The starting design was an 89-residue minibinder that laid its first and third helices against a largely helical face of its target, a DUF2203 domain-containing protein from Nitrospirota.

Target sequence: MGQHDDQEQHERLFTLAEANRLIPQLNSRLNSVKQAKAALVRTKEDIKKASARAEYGGGSAMGPLYISSLQQVSNNIQAIQELGVLVKDLDMGLCDFPHLREGRVVFLCWKLGEDEIRWWHETTTGYKDRLSLEDSV

Starting binder: SSEALKALKKKVDQIMKEVAEFLEDKMAAKKKNPDERKKLKKKNKALIKKLKALIKAAEELLETGDPEDDRIIITYLLILEGLLDLLSS

Computed backbone of the complex, before any changes:
Amino acid sequence: MGQHDDQEQHERLFTLAEANRLIPQLNSRLNSVKQAKAALVRTKEDIKKASARAEYGGGSAMGPLYISSLQQVSNNIQAIQELGVLVKDLDMGLCDFPHLREGRVVFLCWKLGEDEIRWWHETTTGYKDRLSLEDSV
Amino acid sequence: SSEALKALKKKVDQIMKEVAEFLEDKMAAKKKNPDERKKLKKKNKALIKKLKALIKAAEELLETGDPEDDRIIITYLLILEGLLDLLSS
Repeated sequence: MGQHDDQEQHERLFTLAEANRLIPQLNSRLNSVKQAKAALVRTKEDIKKASARAEYGGGSAMGPLYISSLQQVSNNIQAIQELGVLVKDLDMGLCDFPHLREGRVVFLCWKLGEDEIRWWHETTTGYKDRLSLEDSV
Repeated sequence: SSEALKALKKKVDQIMKEVAEFLEDKMAAKKKNPDERKKLKKKNKALIKKLKALIKAAEELLETGDPEDDRIIITYLLILEGLLDLLSS
């Protein structure tokens, strides 16, 4: 009783058209995450160098920038998740969309940089096992 | 679980503010004053303890709470771990 209800209640299903319409937002948010992660690395390095010299000040906004960058990562990931999209690999920008195919749930598969969704795979497999939607007439 | 998630969010927002204020105080302090350095080190250690407690609470909520909340709790853990990493370096 509970197994099927839990899974169905927690998954949104996408048509191909619905998923493709989200690509512009996914591009924007995943690129923002990429840039925020780079800012975290640089800002932590700068704070560490200042601490090592026993010097603080110089009008630096490094602390607020670090914290703002953390918020940026979190907020963009939350926004993607609220769409029902599964972020499978943040560095690749890999996203899966639950999709009904021939009576079962599969994942439409998209990666940051692809201009449209052309691939799918079983829920038990991943990016390396993607199959072309065009070959599935 | 909704009340527990809201309480966690509030504590995460509060600790971000506390760390931001600590970093501002650290930047304003005289760098060669031993007493100020001792106070800042003590505050840093206190914040690390608070962060570790919040991380543990968030991890417990992942294990015992509503699975629907897990994705949001993970984003809070990203914030908490980032703050901990900063203060521990």

Helix 1 ran past target Gln71, Ile67 and Gly63 toward a glycine-rich loop. Helix 3 lay along target Tyr66 to Gln81, with a hydrogen bond from the backbone of binder Gly82 to target Tyr66 and a salt bridge from binder Asp85 to target Lys44. All structures and binding changes were computed, not measured at the bench. Substitutions were made only in the binder, and each mutant was compared with its parent, the best design up to that point.

Met16Phe + Leu23Phe + Arg71Met altered both contacting helices. In helix 1, Met16 had touched target Gln71, and Leu23 target Gly63 and Ile67; in helix 3, Arg71 had met target Gln81 and Leu86. In the computational screen, this mutant was predicted to strengthen binding, and it became the parent. The binder shifted, Phe16 added target Ile67 and Leu70, Phe23 kept the same partners, and Met71 reached target Val87. Broader nonpolar contact probably helped, though no substitution could be credited alone.

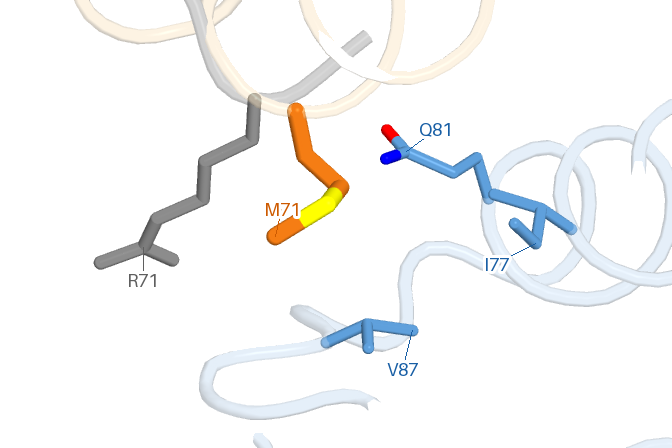
Arg71Met near target Ile77, Gln81 and Val87, with the old binder laid onto the new pose, the old side chain gray, the new one orange and target residues blue. Each close-up shows one of several predicted models, with close polar atoms joined by dashes; the text follows the consensus of the predictions, so the two can differ.

In Arg37Glu + Ile72His + Ile74Lys + Leu83Ile, Arg37 of helix 2 had rested on target Tyr56. In helix 3, Ile72 had touched target Gln78 and Leu83 target Leu70, while Ile74 had no steady partner. Once these substitutions were in the sequence, predicted affinity was lower. His72 hydrogen-bonded to target Gln81 and Ile83 met target Ile67, but Glu37 lost the tyrosine, which may have outweighed the new contacts.

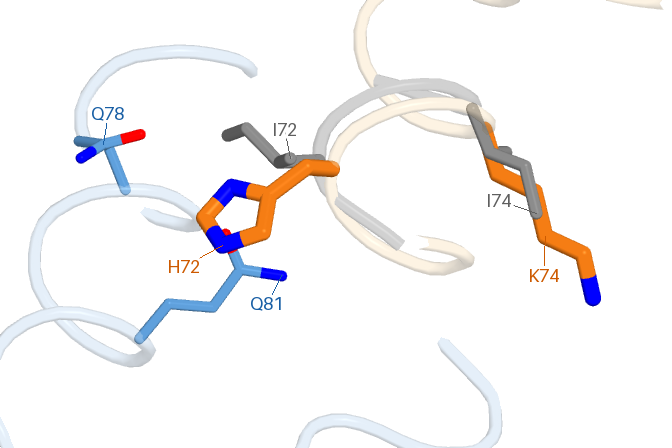
Ile72His and Ile74Lys with target Gln78 and Gln81.

Lys26Leu + Arg37Met + Met71Ser + Thr75Gln replaced a helix 1 lysine that grazed the target's glycine-rich loop, along with residues touching target Tyr56, Val87 and Ile77, respectively. Taken together, the substitutions appeared to disfavor modelled binding. Leu26 reached target Ser60, Ser71 hydrogen-bonded to the backbone of target Val87, and Gln75 stayed on target Ile77. Met37 found no lasting contact, a plausible cost alongside the smaller nonpolar surface at position 71.

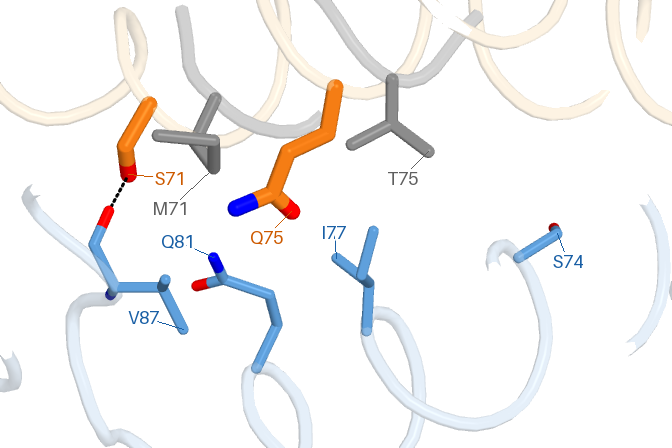
Met71Ser and Thr75Gln with target Ser74, Ile77, Gln81 and Val87.

The next mutant was Phe23Trp + Thr64Asn + Leu83Thr. Phe23 had lain on target Gly63 and Ile67, Leu83 had met target Leu70, and Thr64 of helix 2 had no regular contact. The model suggested higher affinity than before, and all three substitutions were carried forward. Trp23 extended to target Gly59 and Ser60 and hydrogen-bonded to the latter's backbone, whereas Asn64 stayed unengaged and Thr83 only brushed target Leu70. Glycine-rich loops leave their backbone accessible to a broad ring with an NH donor, so tryptophan was the likeliest contributor, although it was not tested alone.

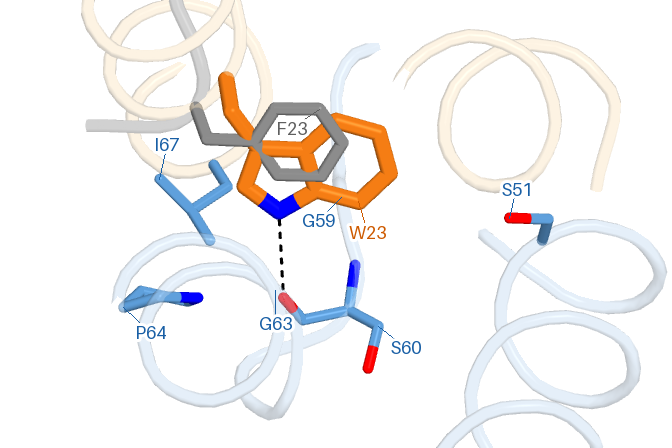
Phe23Trp with target Ser51, Gly59, Ser60, Gly63, Pro64 and Ile67.

Asp25Tyr + Arg37Val + Ser89Arg changed a noncontacting helix 1 aspartate, the arginine on target Tyr56, and the terminal serine that skimmed target Ile47, Lys48 and Ser51. The computed verdict was a large loss. Val37 left the tyrosine, Arg89 came close to target Lys48, and the binder moved, taking Trp23 off target Gly59 and Ser60. Repulsion between the positive charges may have compounded the missing arginine contact.

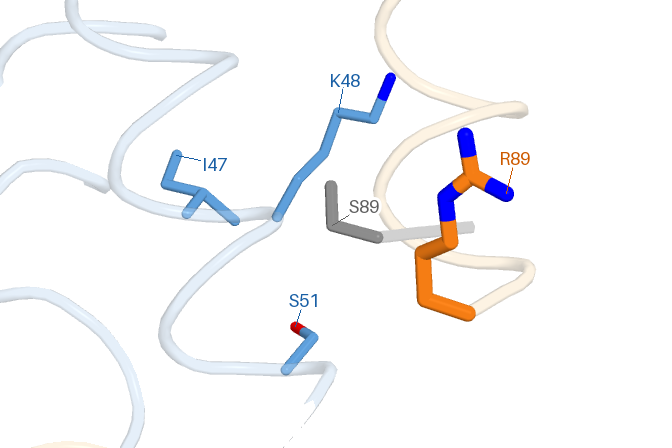
Ser89Arg with target Ile47, Lys48 and Ser51.

Phe16Asp + Arg37Val + Met71Phe + Leu86Ile involved all three helices. Phe16 had covered target Ile67, Leu70 and Gln71; Arg37, target Tyr56; Met71, target Gln81 and Val87; and Leu86, target Ile47, Tyr66 and Ile67. The combination was predicted to weaken binding. Phe71 spread across target Ile77 and Val87 through Leu90, and Ile86 kept its partners, but Asp16 scarcely reached target Gln71 and Val37 was disengaged. A short, charged side chain was presumably a poor cover for the nonpolar patch beneath position 16.

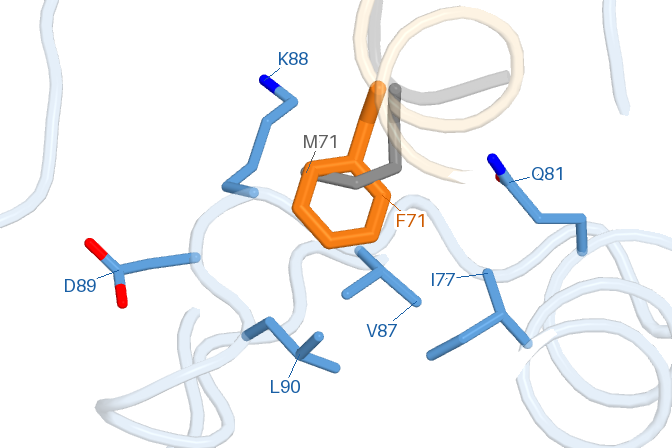
Met71Phe with target Ile77, Gln81, Val87, Lys88, Asp89 and Leu90.

Leu40Tyr + Ile79Tyr + Leu86Tyr introduced three tyrosines. Leu40 of helix 2 had no steady partner, while in helix 3 Ile79 had touched target Leu70 and Ser74, and Leu86 target Ile47, Tyr66 and Ile67. With these in place, expected affinity was far lower. The mutant could not be positioned reliably, so its contacts were unknown; the rings may have been too bulky for the seam beneath helix 3.

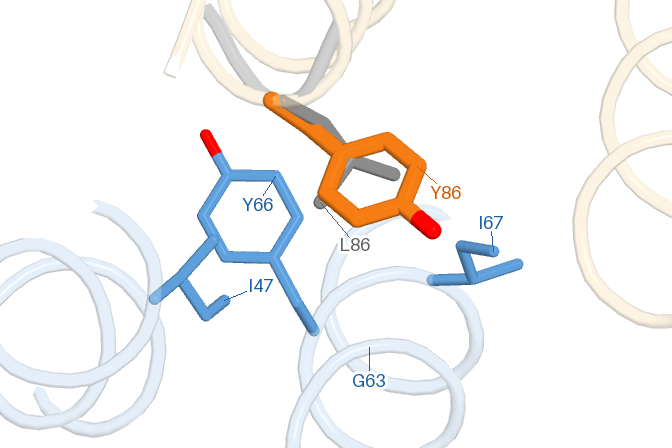
Leu86Tyr, laid onto the parent's pose, with target Ile47, Gly63, Tyr66 and Ile67.

In Trp23Phe + Arg37Glu + Ile72Leu + Gly82Lys, Trp23 had held the target loop, Arg37 had met target Tyr56, Ile72 had grazed target Gln81, and the Gly82 backbone had bonded to target Tyr66. As a group, the substitutions appeared to disfavor predicted binding strongly. No dependable arrangement emerged. Phe23 and Glu37 had previously coexisted in a docked mutant, so suspicion fell on Lys82, which added a long side chain where the backbone closely approached the target.

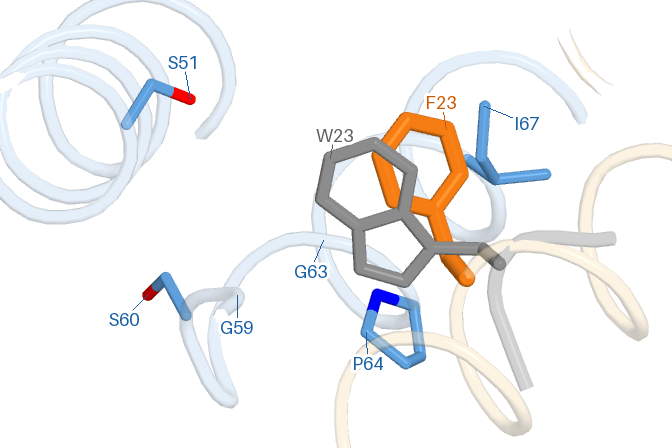
Trp23Phe with target Ser51, Gly59, Ser60, Gly63, Pro64 and Ile67.

Lys26Thr + Met27Ile + Lys30Ile altered the end of helix 1. Lys26 had touched target Gly59, and Met27 target Gly59, Ala61 and Pro64; Lys30 had no lasting contact. The model put affinity far below the parent's. In a shifted pose, Ile27 retained only target Gly59, Thr26 and Ile30 merely skimmed the loop, and Trp23 lost its hydrogen bond. The shorter, β-branched side chains probably lacked the reach and flexibility to follow this loop.

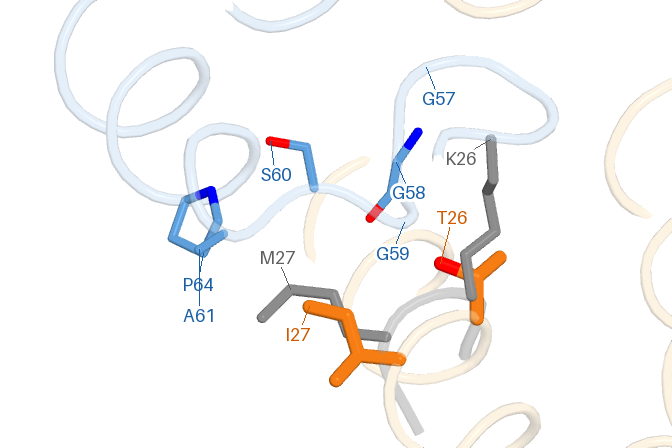
Met27Ile and Lys26Thr with target Gly57 through Ala61 and Pro64.

Asp13Gln + Phe16Tyr + Ala20Arg + Ile72His came next. In helix 1, Asp13 had no steady partner, Phe16 had covered target Ile67, Leu70 and Gln71, and Ala20 had met target Ile67; Ile72 had just reached target Gln81. The verdict was a predicted gain, and this mutant became the parent. Tyr16 lay on target Ile67 and Gln71 and hydrogen-bonded to the isoleucine's backbone. Arg20 also rested on that isoleucine, His72 settled against target Gln81, and Trp23 added target Pro64. Gaining a hydrogen bond while keeping a ring plausibly helped, but the contributions were not separated, and His72 had also appeared in a losing mutant.

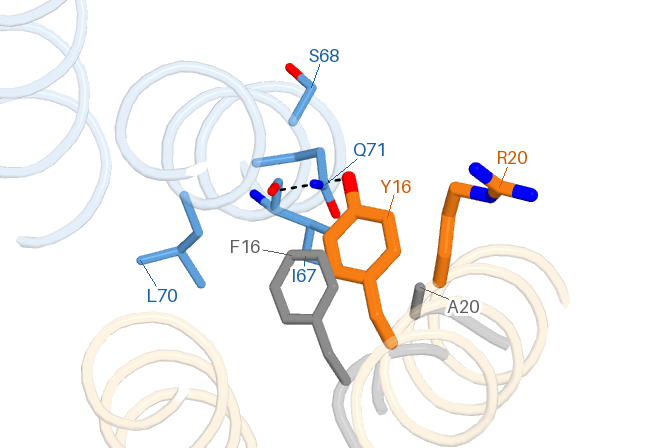
Phe16Tyr and Ala20Arg with target Ile67, Ser68, Leu70 and Gln71.

Trp23Phe + Asp66Lys + Leu78Trp replaced the tryptophan bonded to target Ser60, a noncontacting loop aspartate, and a helix 3 leucine on target Leu70 and Val73. The screen predicted much weaker binding. Phe23 touched only target Gly63 and Ile67, and Trp78 traded target Leu70 for Leu90. Phenylalanine's ring cannot donate the hydrogen bond, so a loosened hold on the target loop was a likely cause, perhaps together with the bulk at position 78.

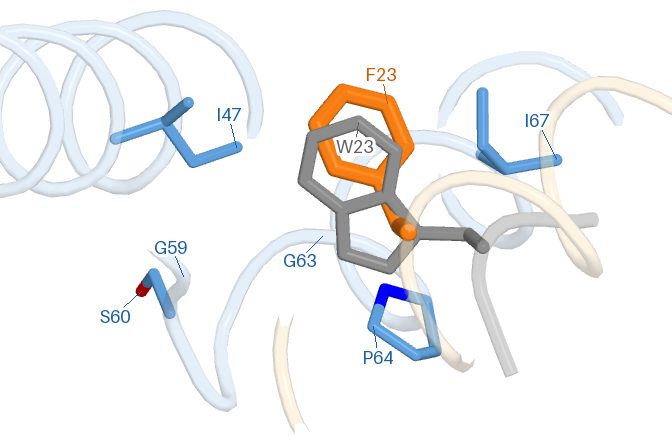
Trp23Phe with target Ile47, Gly59, Ser60, Gly63, Pro64 and Ile67.

Asp66Lys + Glu68Val + Gly82Lys changed two acidic residues without steady contacts, near the start of helix 3, and the glycine bonded to target Tyr66. Once they were introduced, computed affinity fell sharply. The binder had no trustworthy placement. This happened with both mutants containing Lys82, supporting the inference that the position had little room, though neither isolated it.

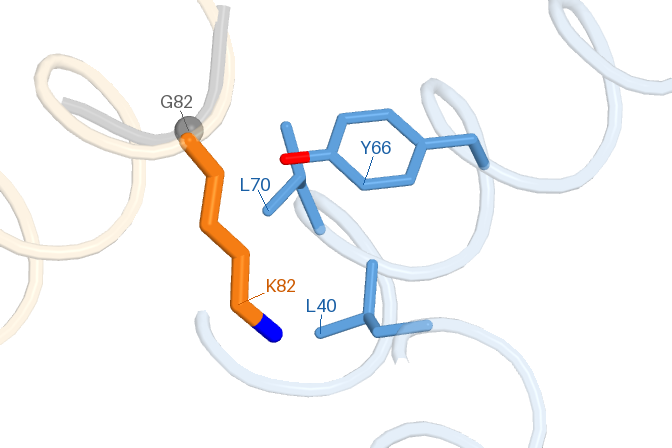
Gly82Lys, laid onto the parent's pose, with target Leu40, Tyr66 and Leu70.

In Lys26Gln + Leu78Lys + Thr83Gln, Lys26 had lain along target Gly58 and Gly59, Leu78 had covered target Leu70 and Val73, and Thr83 had brushed target Leu70. Together, the substitutions appeared to disfavor modelled binding heavily. The complex was too uncertain to yield contacts, but placing a charged Lys78 against two hydrophobic residues was a plausible penalty.

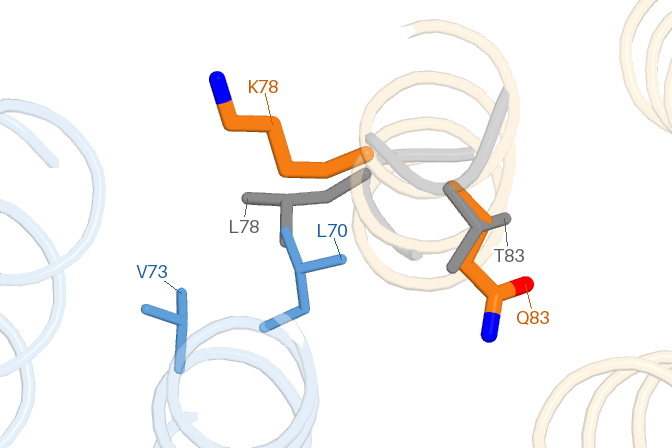
Leu78Lys and Thr83Gln, laid onto the parent's pose, with target Leu70 and Val73.

Glu24Asp + Thr75Asn + Tyr76Ala exchanged an unengaged helix 1 glutamate, the threonine on target Ser74 and Ile77, and a tyrosine in glancing contact with target Gln78. The model suggested far lower affinity than before. It offered no reliable pose to explain this, although losing threonine's methyl group or the tyrosine ring might have unsettled the packing of helix 3.

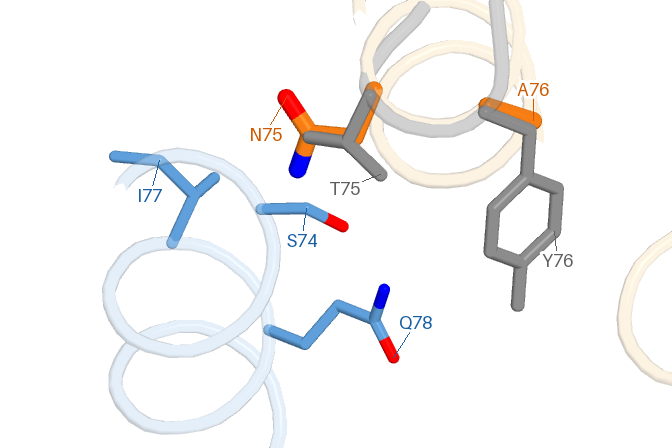
Thr75Asn and Tyr76Ala, laid onto the parent's pose, with target Ser74, Ile77 and Gln78.

Tyr16Leu + Met27Tyr + Ile79Thr replaced the tyrosine bonded to target Ile67, the methionine on target Gly59, Ala61 and Pro64, and the isoleucine on target Leu70 and Ser74. The calculation returned a loss. Leu16 kept only target Gln71, Tyr27 lay on target Ser60 and Ala61, and Thr79 hardly reached its partners. Thinner coverage of the target helix and the missing hydrogen bond probably both mattered.

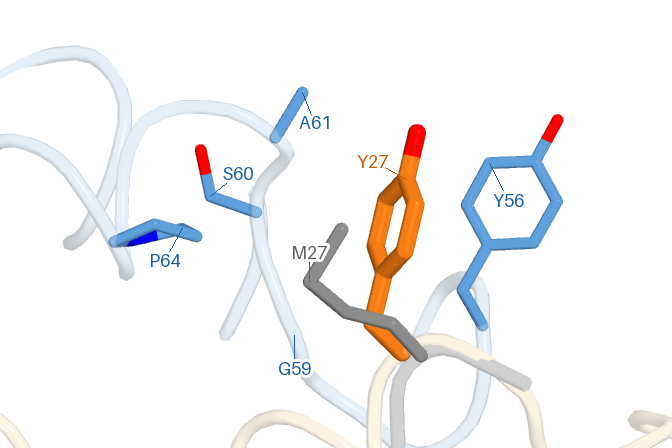
Met27Tyr with target Tyr56, Gly59, Ser60, Ala61 and Pro64.

In Lys26Ala + Lys30Met + Thr75Arg, Lys26 had touched target Gly58 and Gly59, Lys30 had no regular partner, and Thr75 had met target Ser74 and Ile77. This mutant was predicted to weaken binding greatly. No convincing placement was found; arginine may have crowded the threonine's site while alanine fell short of the target loop.

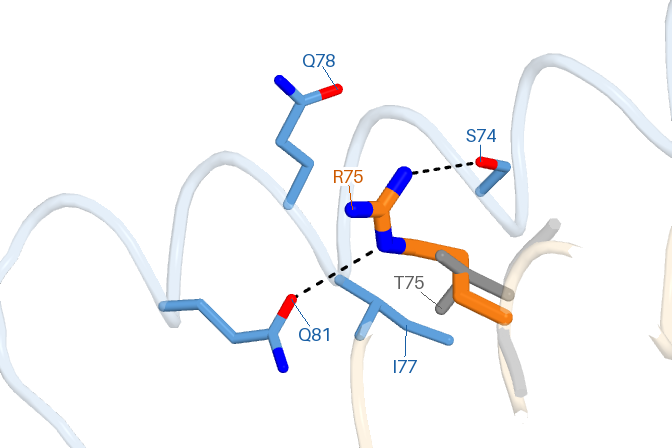
Thr75Arg with target Ser74, Ile77, Gln78 and Gln81.

The best design was therefore the parent established by the tenth mutant, differing from the start by Asp13Gln + Met16Tyr + Ala20Arg + Leu23Trp + Thr64Asn + Arg71Met + Ile72His + Leu83Thr. It was predicted to bind far better than the starting design, with a confidently modelled interface.

Final binder: SSEALKALKKKVQQIYKEVREFWEDKMAAKKKNPDERKKLKKKNKALIKKLKALIKAAEELLENGDPEDDMHIITYLLILEGTLDLLSS

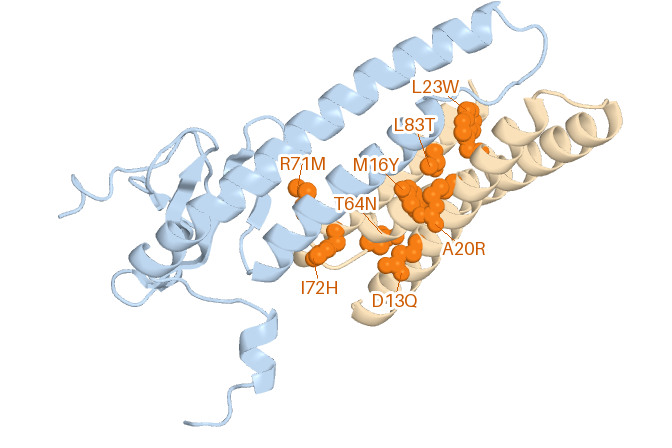
The whole final complex, with the target pale blue, the binder pale orange and side chains that differ from the start as orange spheres.

Because substitutions always came in groups, the preferences at single positions remained inferences. On helix 1, the predictions favored two aromatic residues able to hydrogen-bond to the target backbone: Tyr16 at target Ile67 and Trp23 at target Ser60. They also favored long, flexible Lys26 and Met27 along the glycine-rich loop, and Arg37 of helix 2 against target Tyr56. On helix 3, they favored nonpolar Met71 near target Val87, compact Thr75, and aliphatic Leu78, Ile79 and Leu86, with Gly82 close to target Tyr66. The salt bridge from Asp85 to target Lys44 was present in the final design but never tested by substitution. The predictions went against mutants that put charge on the hydrophobic contacts at binder positions 16 and 78, large rings at 78, 79 or 86, lysine at 82, shorter side chains facing the target loop, or a positive charge beside target Lys48.